How can an antibody grip a surface whose middle offers little but small or nonpolar side chains and bare backbone, while charges of both signs lie around it? Burying the middle takes a close fit, and any charge buried along the way needs a partner to replace the water it loses. This is the problem posed by our site on the DprA winged helix domain-containing protein from Acidithiobacillus. All the structures and binding effects described here are computed, and none has been measured.

Target sequence: MDRLTLQDRDRVIACLRAGPMTVAEISKQLHLSASRINNIILDMERHSQVHALRCVKSIRGHPVNLWALKTIPLEHTQ

Starting antibody Fv: VH: EVQLVQSGAEVKKPGESLKISCKGSGYTYTIYFMHWVRQAPGQRLEWMGSILSDTGNPAYNQKFKDRFVFSLDTSVSTAYLQISSLKAEDTAVYYCARKPSAEDIYWGQGTTVTVSS VL: DIQMTQSPSSVSASVGDRVTITCSASQGIGEYLNWYQQKPGKAPKLLIYHASYLKSGVPSRFSGSGSGTDFTLTISSLQPEDFATYYCQYNSGFIRTFGGGTKLEIK

The two are predicted to dock like this:
Amino acid sequence: MDRLTLQDRDRVIACLRAGPMTVAEISKQLHLSASRINNIILDMERHSQVHALRCVKSIRGHPVNLWALKTIPLEHTQ
Amino acid sequence: EVQLVQSGAEVKKPGESLKISCKGSGYTYTIYFMHWVRQAPGQRLEWMGSILSDTGNPAYNQKFKDRFVFSLDTSVSTAYLQISSLKAEDTAVYYCARKPSAEDIYWGQGTTVTVSS
Amino acid sequence: DIQMTQSPSSVSASVGDRVTITCSASQGIGEYLNWYQQKPGKAPKLLIYHASYLKSGVPSRFSGSGSGTDFTLTISSLQPEDFATYYCQYNSGFIRTFGGGTKLEIK
Repeated sequence: MDRLTLQDRDRVIACLRAGPMTVAEISKQLHLSASRINNIILDMERHSQVHALRCVKSIRGHPVNLWALKTIPLEHTQ
Repeated sequence: EVQLVQSGAEVKKPGESLKISCKGSGYTYTIYFMHWVRQAPGQRLEWMGSILSDTGNPAYNQKFKDRFVFSLDTSVSTAYLQISSLKAEDTAVYYCARKPSAEDIYWGQGTTVTVSS
Repeated sequence: DIQMTQSPSSVSASVGDRVTITCSASQGIGEYLNWYQQKPGKAPKLLIYHASYLKSGVPSRFSGSGSGTDFTLTISSLQPEDFATYYCQYNSGFIRTFGGGTKLEIK
């Protein structure tokens, strides 16, 4: 994973740290393509770092996943 | 602990501009969002938008994409809200806020802006 | 967009009363709902996060419940210092939507 991809993953984490988001919302917040964000999210899902909390309606009315970080107890993160 | 200290109250006339500062300390993460929230007298809290510390890229609530500019100077840990062409309806208390986790939110003390002729 | 509807818009109650405030989301939001207390001239104060978790330092007379679309904030025995406006808020990756608020008037 190159340096730019690692930076973008940390930015995705920053978005999700405060609460769940759709790929489109993360894309808008980070000014990165939805395709790039989706690839990062799917990779994080494979490593059990995020999960699809539920389906919600996009701005255009299509069903999309609402992504959330998996809960990690604070006393075990350091 | 996150602490946010905002600049003082402003009294302005329509057509003028202002810039509110929000100086922060106690941050755990270098990549974070700073949020702006306003509250007109007797009205609900309104999220105006946010800015990402790493890129300086703002995201605005559609209602606030005109005349409102967010900026951030990370060298002095200070976020700014600039409002141009002030209108009477901009009279409100403006808050900066930082949300480092789902269980924590930190607010500035608020900046009261009064716009009257 | 998810809309948050609070009720009642205001309530008048006596010290010692049990008060319940409700908040409804236009779509399911799991448990990602916060409750805030705001006193005149002050920034909002977080009371409850994740629908039911009491923030450190908040008196135990405050409690929250609900999931999905319907949520409640309960004050079990109203105190004089609880005079305030209460807001629910859907909590996502960025601050999204506040409810319209419930003004609690004591007496």

Residues are numbered sequentially along each chain, without an antibody numbering scheme. In the starting model, the heavy chain lies against the target helix bearing Arg11, Ala14 and Ala18 and reaches across to Gln29 and His31. The light chain covers the target's Gly19–Met21 loop, Glu25, and the strand carrying Leu53 and Arg54. Each step mutates the best design so far and is compared with it.

Step 1. What happens with heavy-chain A102S + light-chain G93A, small changes in CDR-H3 and CDR-L3?

Result: The modelled interaction gets weaker. Heavy-chain Ala102 only grazes target Arg17 and Ala18, whereas light-chain Gly93 hydrogen-bonds, backbone to backbone, with target Gly19 and Pro20. An added methyl group might disturb so close an approach, but the variant has no reliable pose, and the two mutations cannot be separated.

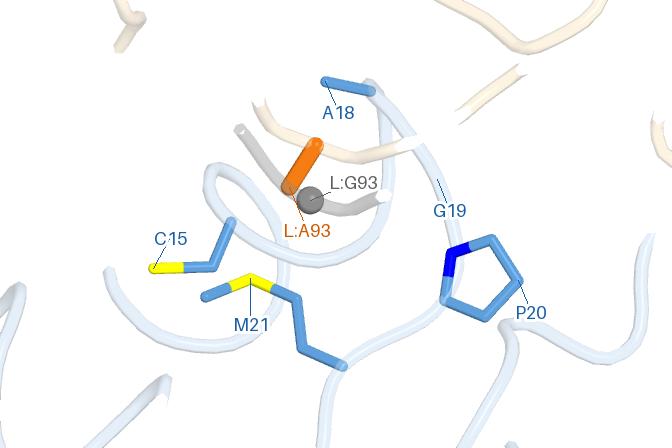
Light-chain G93A near target Gly19, Pro20 and Met21, with the old side chain gray, the new one orange and target residues blue. Each close-up shows one of several predicted models, with close polar atoms joined by dashes; the discussion ignores those that don't recur across predictions.

Step 2. How does light-chain S92Q, a longer polar side chain in CDR-L3, fare?

Result: It is disfavored by the calculation. The serine brushes target Gly19 and Pro20, while the glutamine brushes Glu25 and Leu66. The extra length finds no firm partner, though such faint contacts do not really explain the loss.

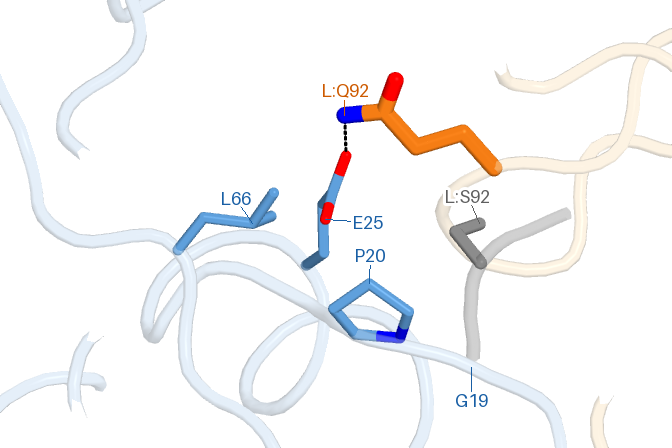
Light-chain S92Q with target Gly19, Pro20, Glu25 and Leu66.

Step 3. What does heavy-chain F33Q do in CDR-H1?

Result: This mutation is predicted to weaken binding. The phenylalanine rests against target Ala14, Cys15 and Gln29, and with glutamine the antibody cannot be placed with confidence. A flexible amide is probably a poor substitute for a broad ring over this largely nonpolar patch.

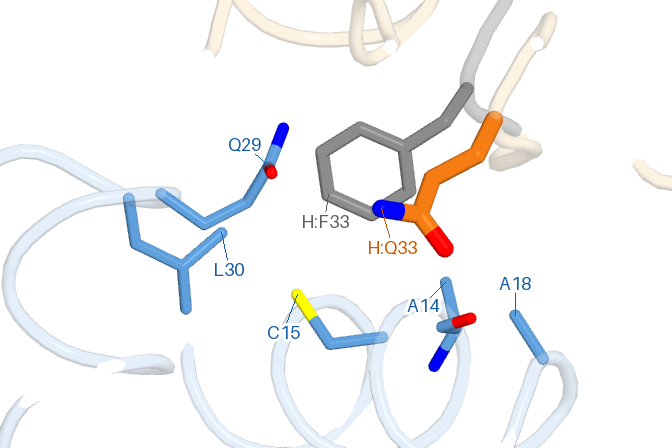
Heavy-chain F33Q beside target Ala14, Cys15 and Gln29.

Step 4. What of heavy-chain S50G + light-chain Y90E, in CDR-H2 and CDR-L3?

Result: The modelled interaction gets much weaker. Glycine lacks the hydroxyl through which heavy-chain Ser50 hydrogen-bonds to target Gln29. Light-chain Tyr90 makes only glancing contact with target Pro20 and Leu66, but exchanging its ring for a charge could unsettle the loop. No dependable pose emerges to show which matters more.

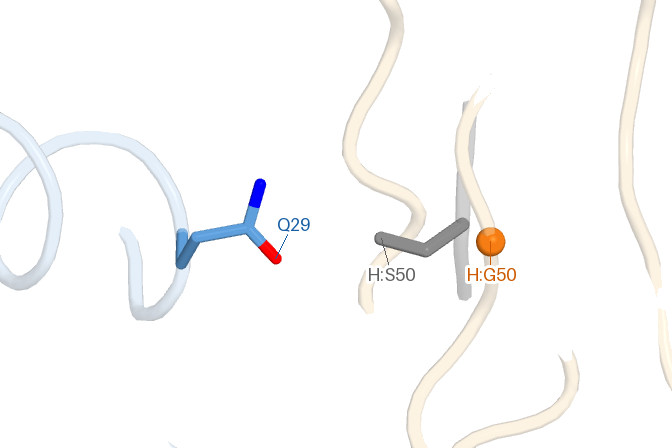
Heavy-chain S50G and target Gln29, with the variant laid onto the earlier design's pose.

Step 5. Where does heavy-chain D54S + light-chain Y32R, in CDR-H2 and CDR-L1, take us?

Result: The pair is strongly disfavored by the calculation. Heavy-chain Asp54 forms a salt bridge with target Arg11, which serine cannot do. Light-chain Tyr32 lies on target Pro20 and Leu53, and arginine would bring a positive charge to that nonpolar surface, near target Arg54. Either could be costly, and the variant's pose is uncertain.

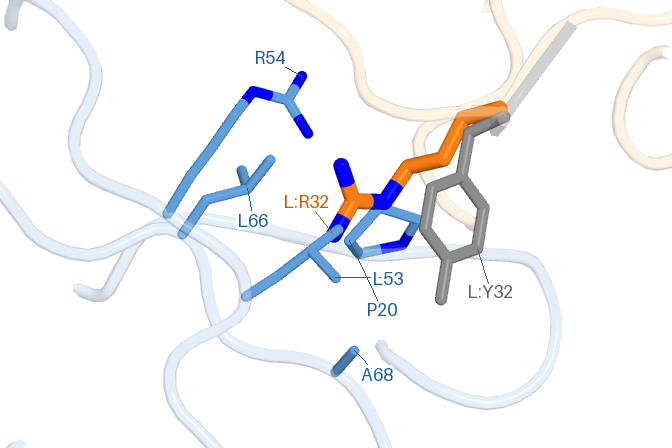
Light-chain Y32R, laid onto the earlier design's pose, with target Pro20, Leu53 and Arg54.

Step 6. How does the model respond to heavy-chain A102I in CDR-H3?

Result: The modelled interaction gets stronger. Where alanine scarcely reaches target Arg17 and Ala18, isoleucine makes a backbone-to-backbone hydrogen bond with Arg17. The backbone of target Ala18 also changes hydrogen-bond partners, from light-chain Asn91 to heavy-chain Lys99. Since the new bond at position 102 uses the main chain, the branched side chain probably helps by seating the loop against the helix end. A102I is carried forward.

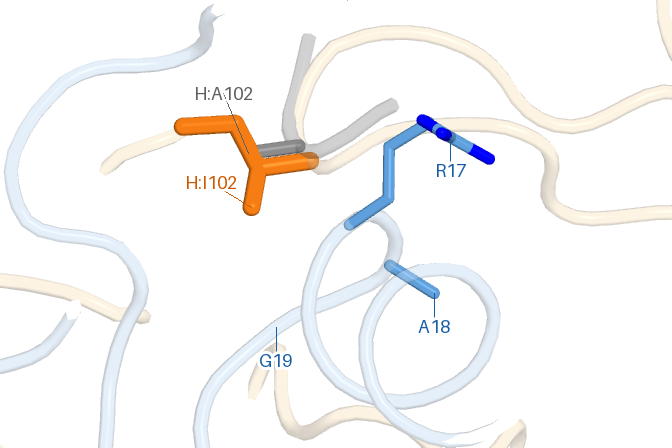
Heavy-chain A102I next to target Arg17, Ala18 and Gly19.

Step 7. What follows from heavy-chain E103N, which removes a charge from CDR-H3?

Result: Predicted binding is essentially unchanged. The glutamate has no lasting contact with the target, and asparagine only skims target Pro73, Leu74 and Glu75. Heavy-chain Trp47 and Ile102 gain packing on target Gln29 and Gly19, respectively, to no clear benefit. The mutation is not kept.

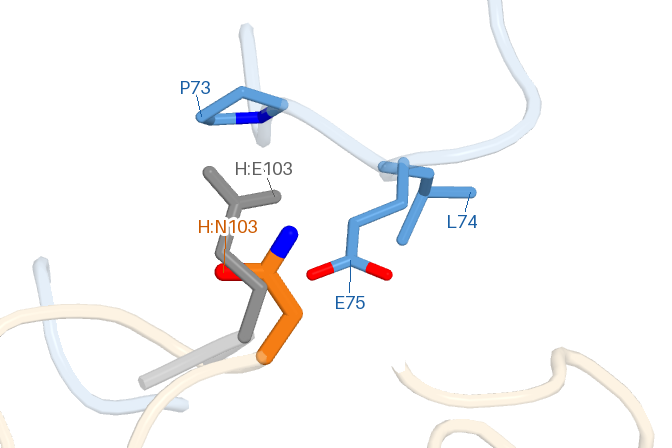
Heavy-chain E103N near target Pro73, Leu74 and Glu75.

Step 8. What about heavy-chain S101D + light-chain G30T, in CDR-H3 and CDR-L1?

Result: Together they are predicted to weaken binding. Heavy-chain Asp101, like the serine, merely grazes target Arg17 and Ala18, so its charge gains no salt bridge. Light-chain Thr30 packs against target Arg54 and Leu66, where glycine had no steady contact. However, light-chain Phe94 loses its packing on target Glu25, and the Ala18 hydrogen bond reverts from heavy-chain Lys99 to light-chain Asn91. These changes may outweigh the new packing.

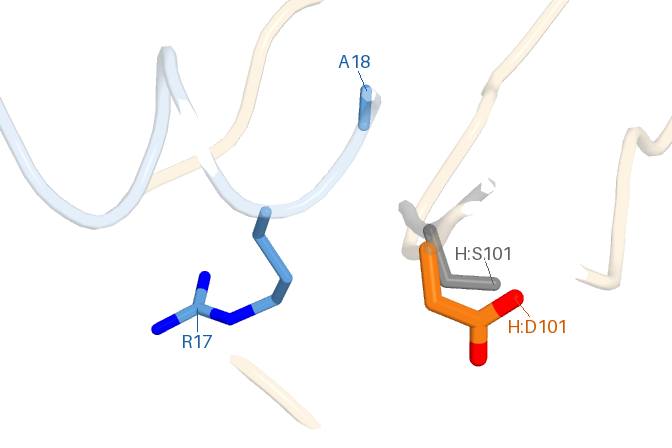
Heavy-chain S101D with target Arg17 and Ala18.

Step 9. What does heavy-chain K99Q + light-chain G93E do to the two CDR3 loops?

Result: The modelled interaction becomes far weaker. Heavy-chain Lys99 packs on target Ala18 and hydrogen-bonds to its backbone, while glutamine hardly touches it. Light-chain Glu93 gains a salt bridge to target Arg54 but gives up glycine's backbone bonds to Gly19 and Pro20. The pose shifts, breaking the hydrogen bonds from heavy-chain Ser50 and Pro58 to target Gln29 and His31. A new salt bridge evidently does not guarantee a better interface.

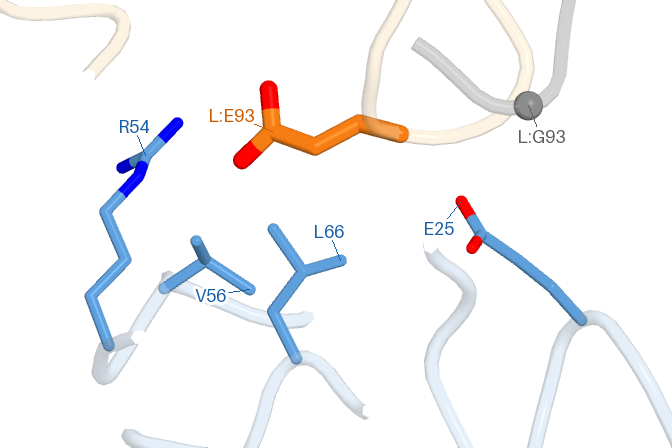
Light-chain G93E with target Glu25, Arg54 and Val56, the old binder laid onto the new pose.

Step 10. How do two added acids, heavy-chain S101D + light-chain G93E, fare?

Result: The calculation strongly disfavors them. No trustworthy pose is found to replace the one in which heavy-chain Ser101 skirts target Arg17 and light-chain Gly93 bonds to the target loop. All three variants that replace Gly93 so far fare worse, suggesting that this backbone contact suits glycine, although each carries a second mutation.

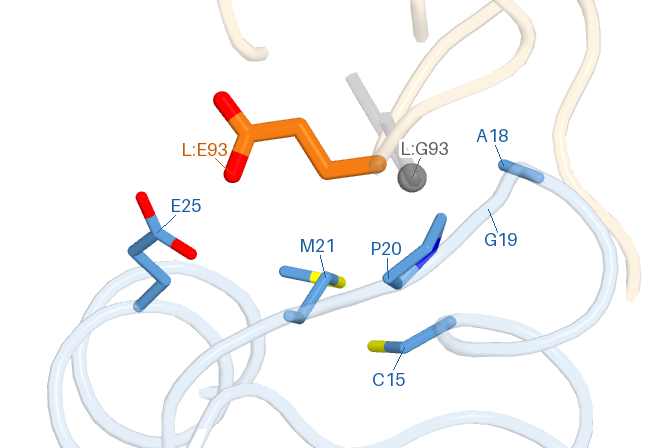
Light-chain G93E near target Gly19, Pro20, Met21 and Glu25.

Step 11. What comes of heavy-chain K99Q + light-chain G30T?

Result: This pairing is predicted to strengthen binding. Heavy-chain Gln99 loses lysine's hydrogen bond but still packs on target Ala18, and light-chain Thr30 adds packing on target Leu53 and Arg54. The pose shifts, so that heavy-chain Ile31, Phe33 and Leu52 gain contact with target Ala14, Ala18 and Gln29, respectively, while heavy-chain Ser50 and Pro58 lose their hydrogen bonds.

The same rearrangement appears in step 9, which points to K99Q as its cause. Threonine may supply the light-chain contact that makes the shift worthwhile, but neither mutation is tested alone. Both are carried forward.

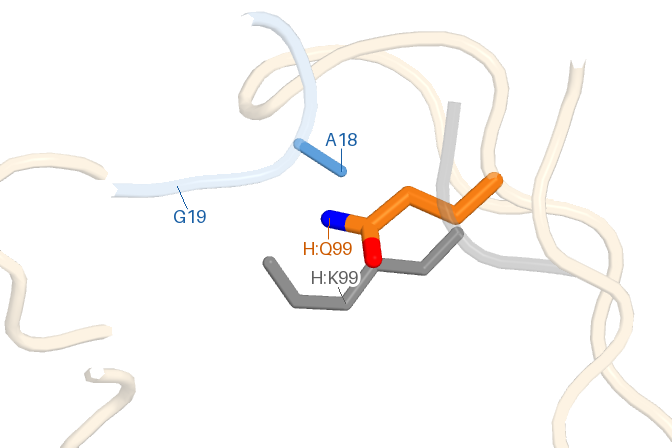
Heavy-chain K99Q beside target Ala18 and Gly19.

Step 12. What does heavy-chain S101D + E103N do in this background?

Result: The combination is favored by the calculation. Heavy-chain Asp101 now packs against target Arg17 and forms a salt bridge with it, where serine barely made contact. Heavy-chain Asn103 packs on target Pro73 and hydrogen-bonds to Glu75, which the original glutamate would tend to repel. Heavy-chain Ile102 also reaches Pro73, while light-chain Gly93 loses its backbone bond to target Pro20.

Neither mutation was part of an improvement earlier, so the shifted pose, or their pairing, may be what brings their partners within reach. Both are kept.

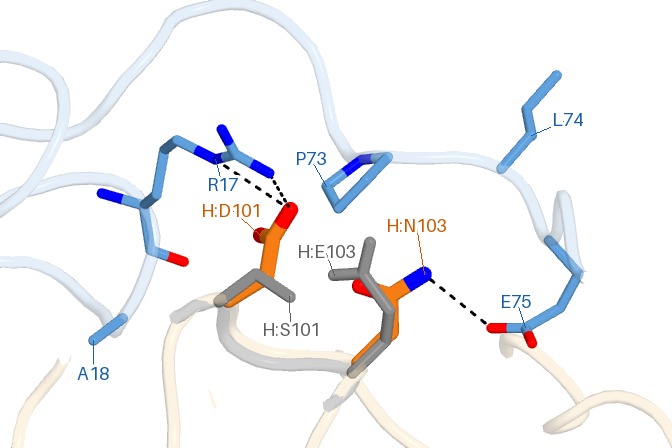
Heavy-chain S101D + E103N with target Arg17, Pro73 and Glu75.

Step 13. What is the effect of light-chain H50W, a larger ring in CDR-L2?

Result: The modelled interaction gets weaker. Histidine packs on target Ile72, and tryptophan extends this contact to Pro20 and Leu53. Across the interface, though, heavy-chain Thr55 and Asn57 lose hydrogen bonds to the backbone of target Gln29 and Lys28, despite gaining other contacts. The bulky ring may tilt the antibody enough to cost more than it adds.

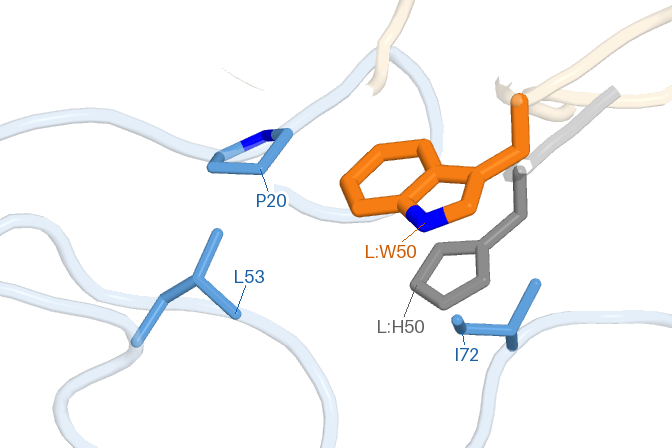
Light-chain H50W against target Pro20, Leu53 and Ile72.

Step 14. What happens when light-chain Y53L + F94S removes aromatic rings from CDR-L2 and CDR-L3?

Result: The calculation shows little difference. Light-chain Leu53 keeps tyrosine's contact with target Leu74 but loses Ile72. Light-chain Ser94 gives up phenylalanine's packing on target Met21, Glu25 and Gln29, yet retains the backbone hydrogen bond to Glu25 and adds one through its hydroxyl. Polar contact may offset lost packing. The pair is not adopted.

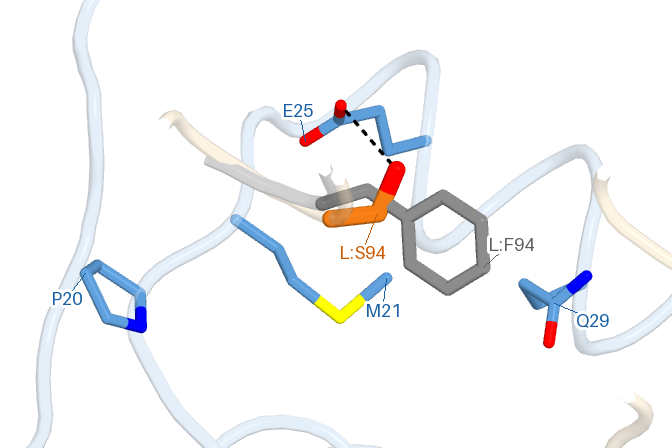
Light-chain F94S with target Met21, Glu25 and Gln29.

Step 15. And what of light-chain G93E + F94S, neighbors in CDR-L3?

Result: Predicted binding stays about level. Light-chain Gly93 by now only brushes the target, and glutamate in its place packs on target Val56. Light-chain Ser94 keeps just faint contact with target Pro20, Met21 and Glu25. The contrast with steps 9 and 10 suggests that glycine matters mainly while its backbone is bonded to the target loop. Neither mutation is kept.

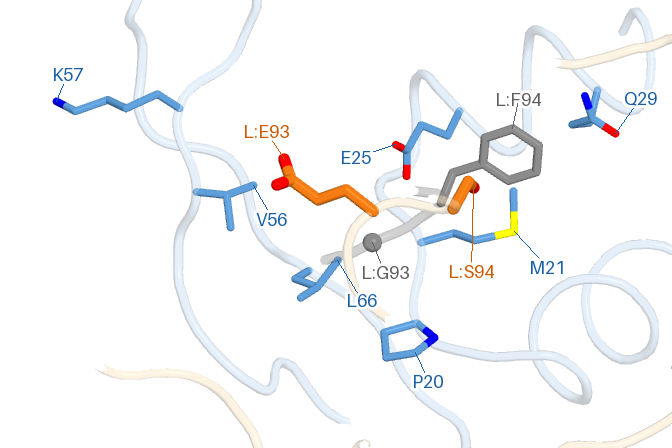
Light-chain G93E + F94S near target Met21, Glu25 and Val56.

The best design overall is the one from step 12, carrying heavy-chain K99Q + S101D + A102I + E103N and light-chain G30T. Its interface is modelled with confidence, and it is predicted to bind much more strongly than the starting antibody.

Final sequence: VH: EVQLVQSGAEVKKPGESLKISCKGSGYTYTIYFMHWVRQAPGQRLEWMGSILSDTGNPAYNQKFKDRFVFSLDTSVSTAYLQISSLKAEDTAVYYCARQPDINDIYWGQGTTVTVSS VL: DIQMTQSPSSVSASVGDRVTITCSASQGITEYLNWYQQKPGKAPKLLIYHASYLKSGVPSRFSGSGSGTDFTLTISSLQPEDFATYYCQYNSGFIRTFGGGTKLEIK

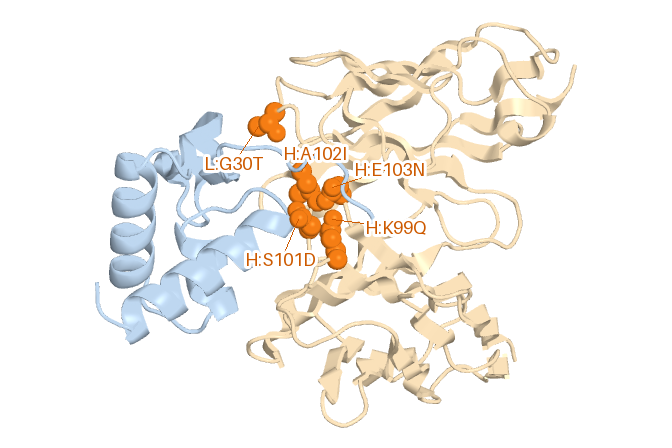
The whole final complex, with the target pale blue, the binder pale orange and side chains that differ from the start shown as orange spheres.

So what does this target want from a binder? In the middle of the site, the predictions favor nonpolar cover and backbone hydrogen bonds. An aromatic ring at heavy-chain 33 covers target Cys15, Ala18 and Met21, and a branched hydrophobic residue at heavy-chain 102 sits with its backbone bonded to target Arg17. The favored design also has a neutral glutamine at heavy-chain 99 against target Ala18, light-chain Tyr32 over target Pro20 and Leu53, and a compact threonine at light-chain 30 against the target strand.

Around the edge, the predictions favor matched polar partners, though these are not tested singly in the final pose. Acids at heavy-chain 54 and 101 meet target Arg11 and Arg17. Heavy-chain Asn103 joins light-chain Tyr49, Lys55 and Ser56 around target Glu75, while heavy-chain Thr55 and Asn57 hold the target backbone at Lys28 and Gln29. Light-chain 53 and 94 appear more forgiving.

The calculations argue against glutamine at heavy-chain 33 or light-chain 92, tryptophan at light-chain 50, and probably any replacement of light-chain Gly93 while it bonds to the target loop. They favor charges and added bulk only where the pose offers a partner and the rest of the interface can stay seated.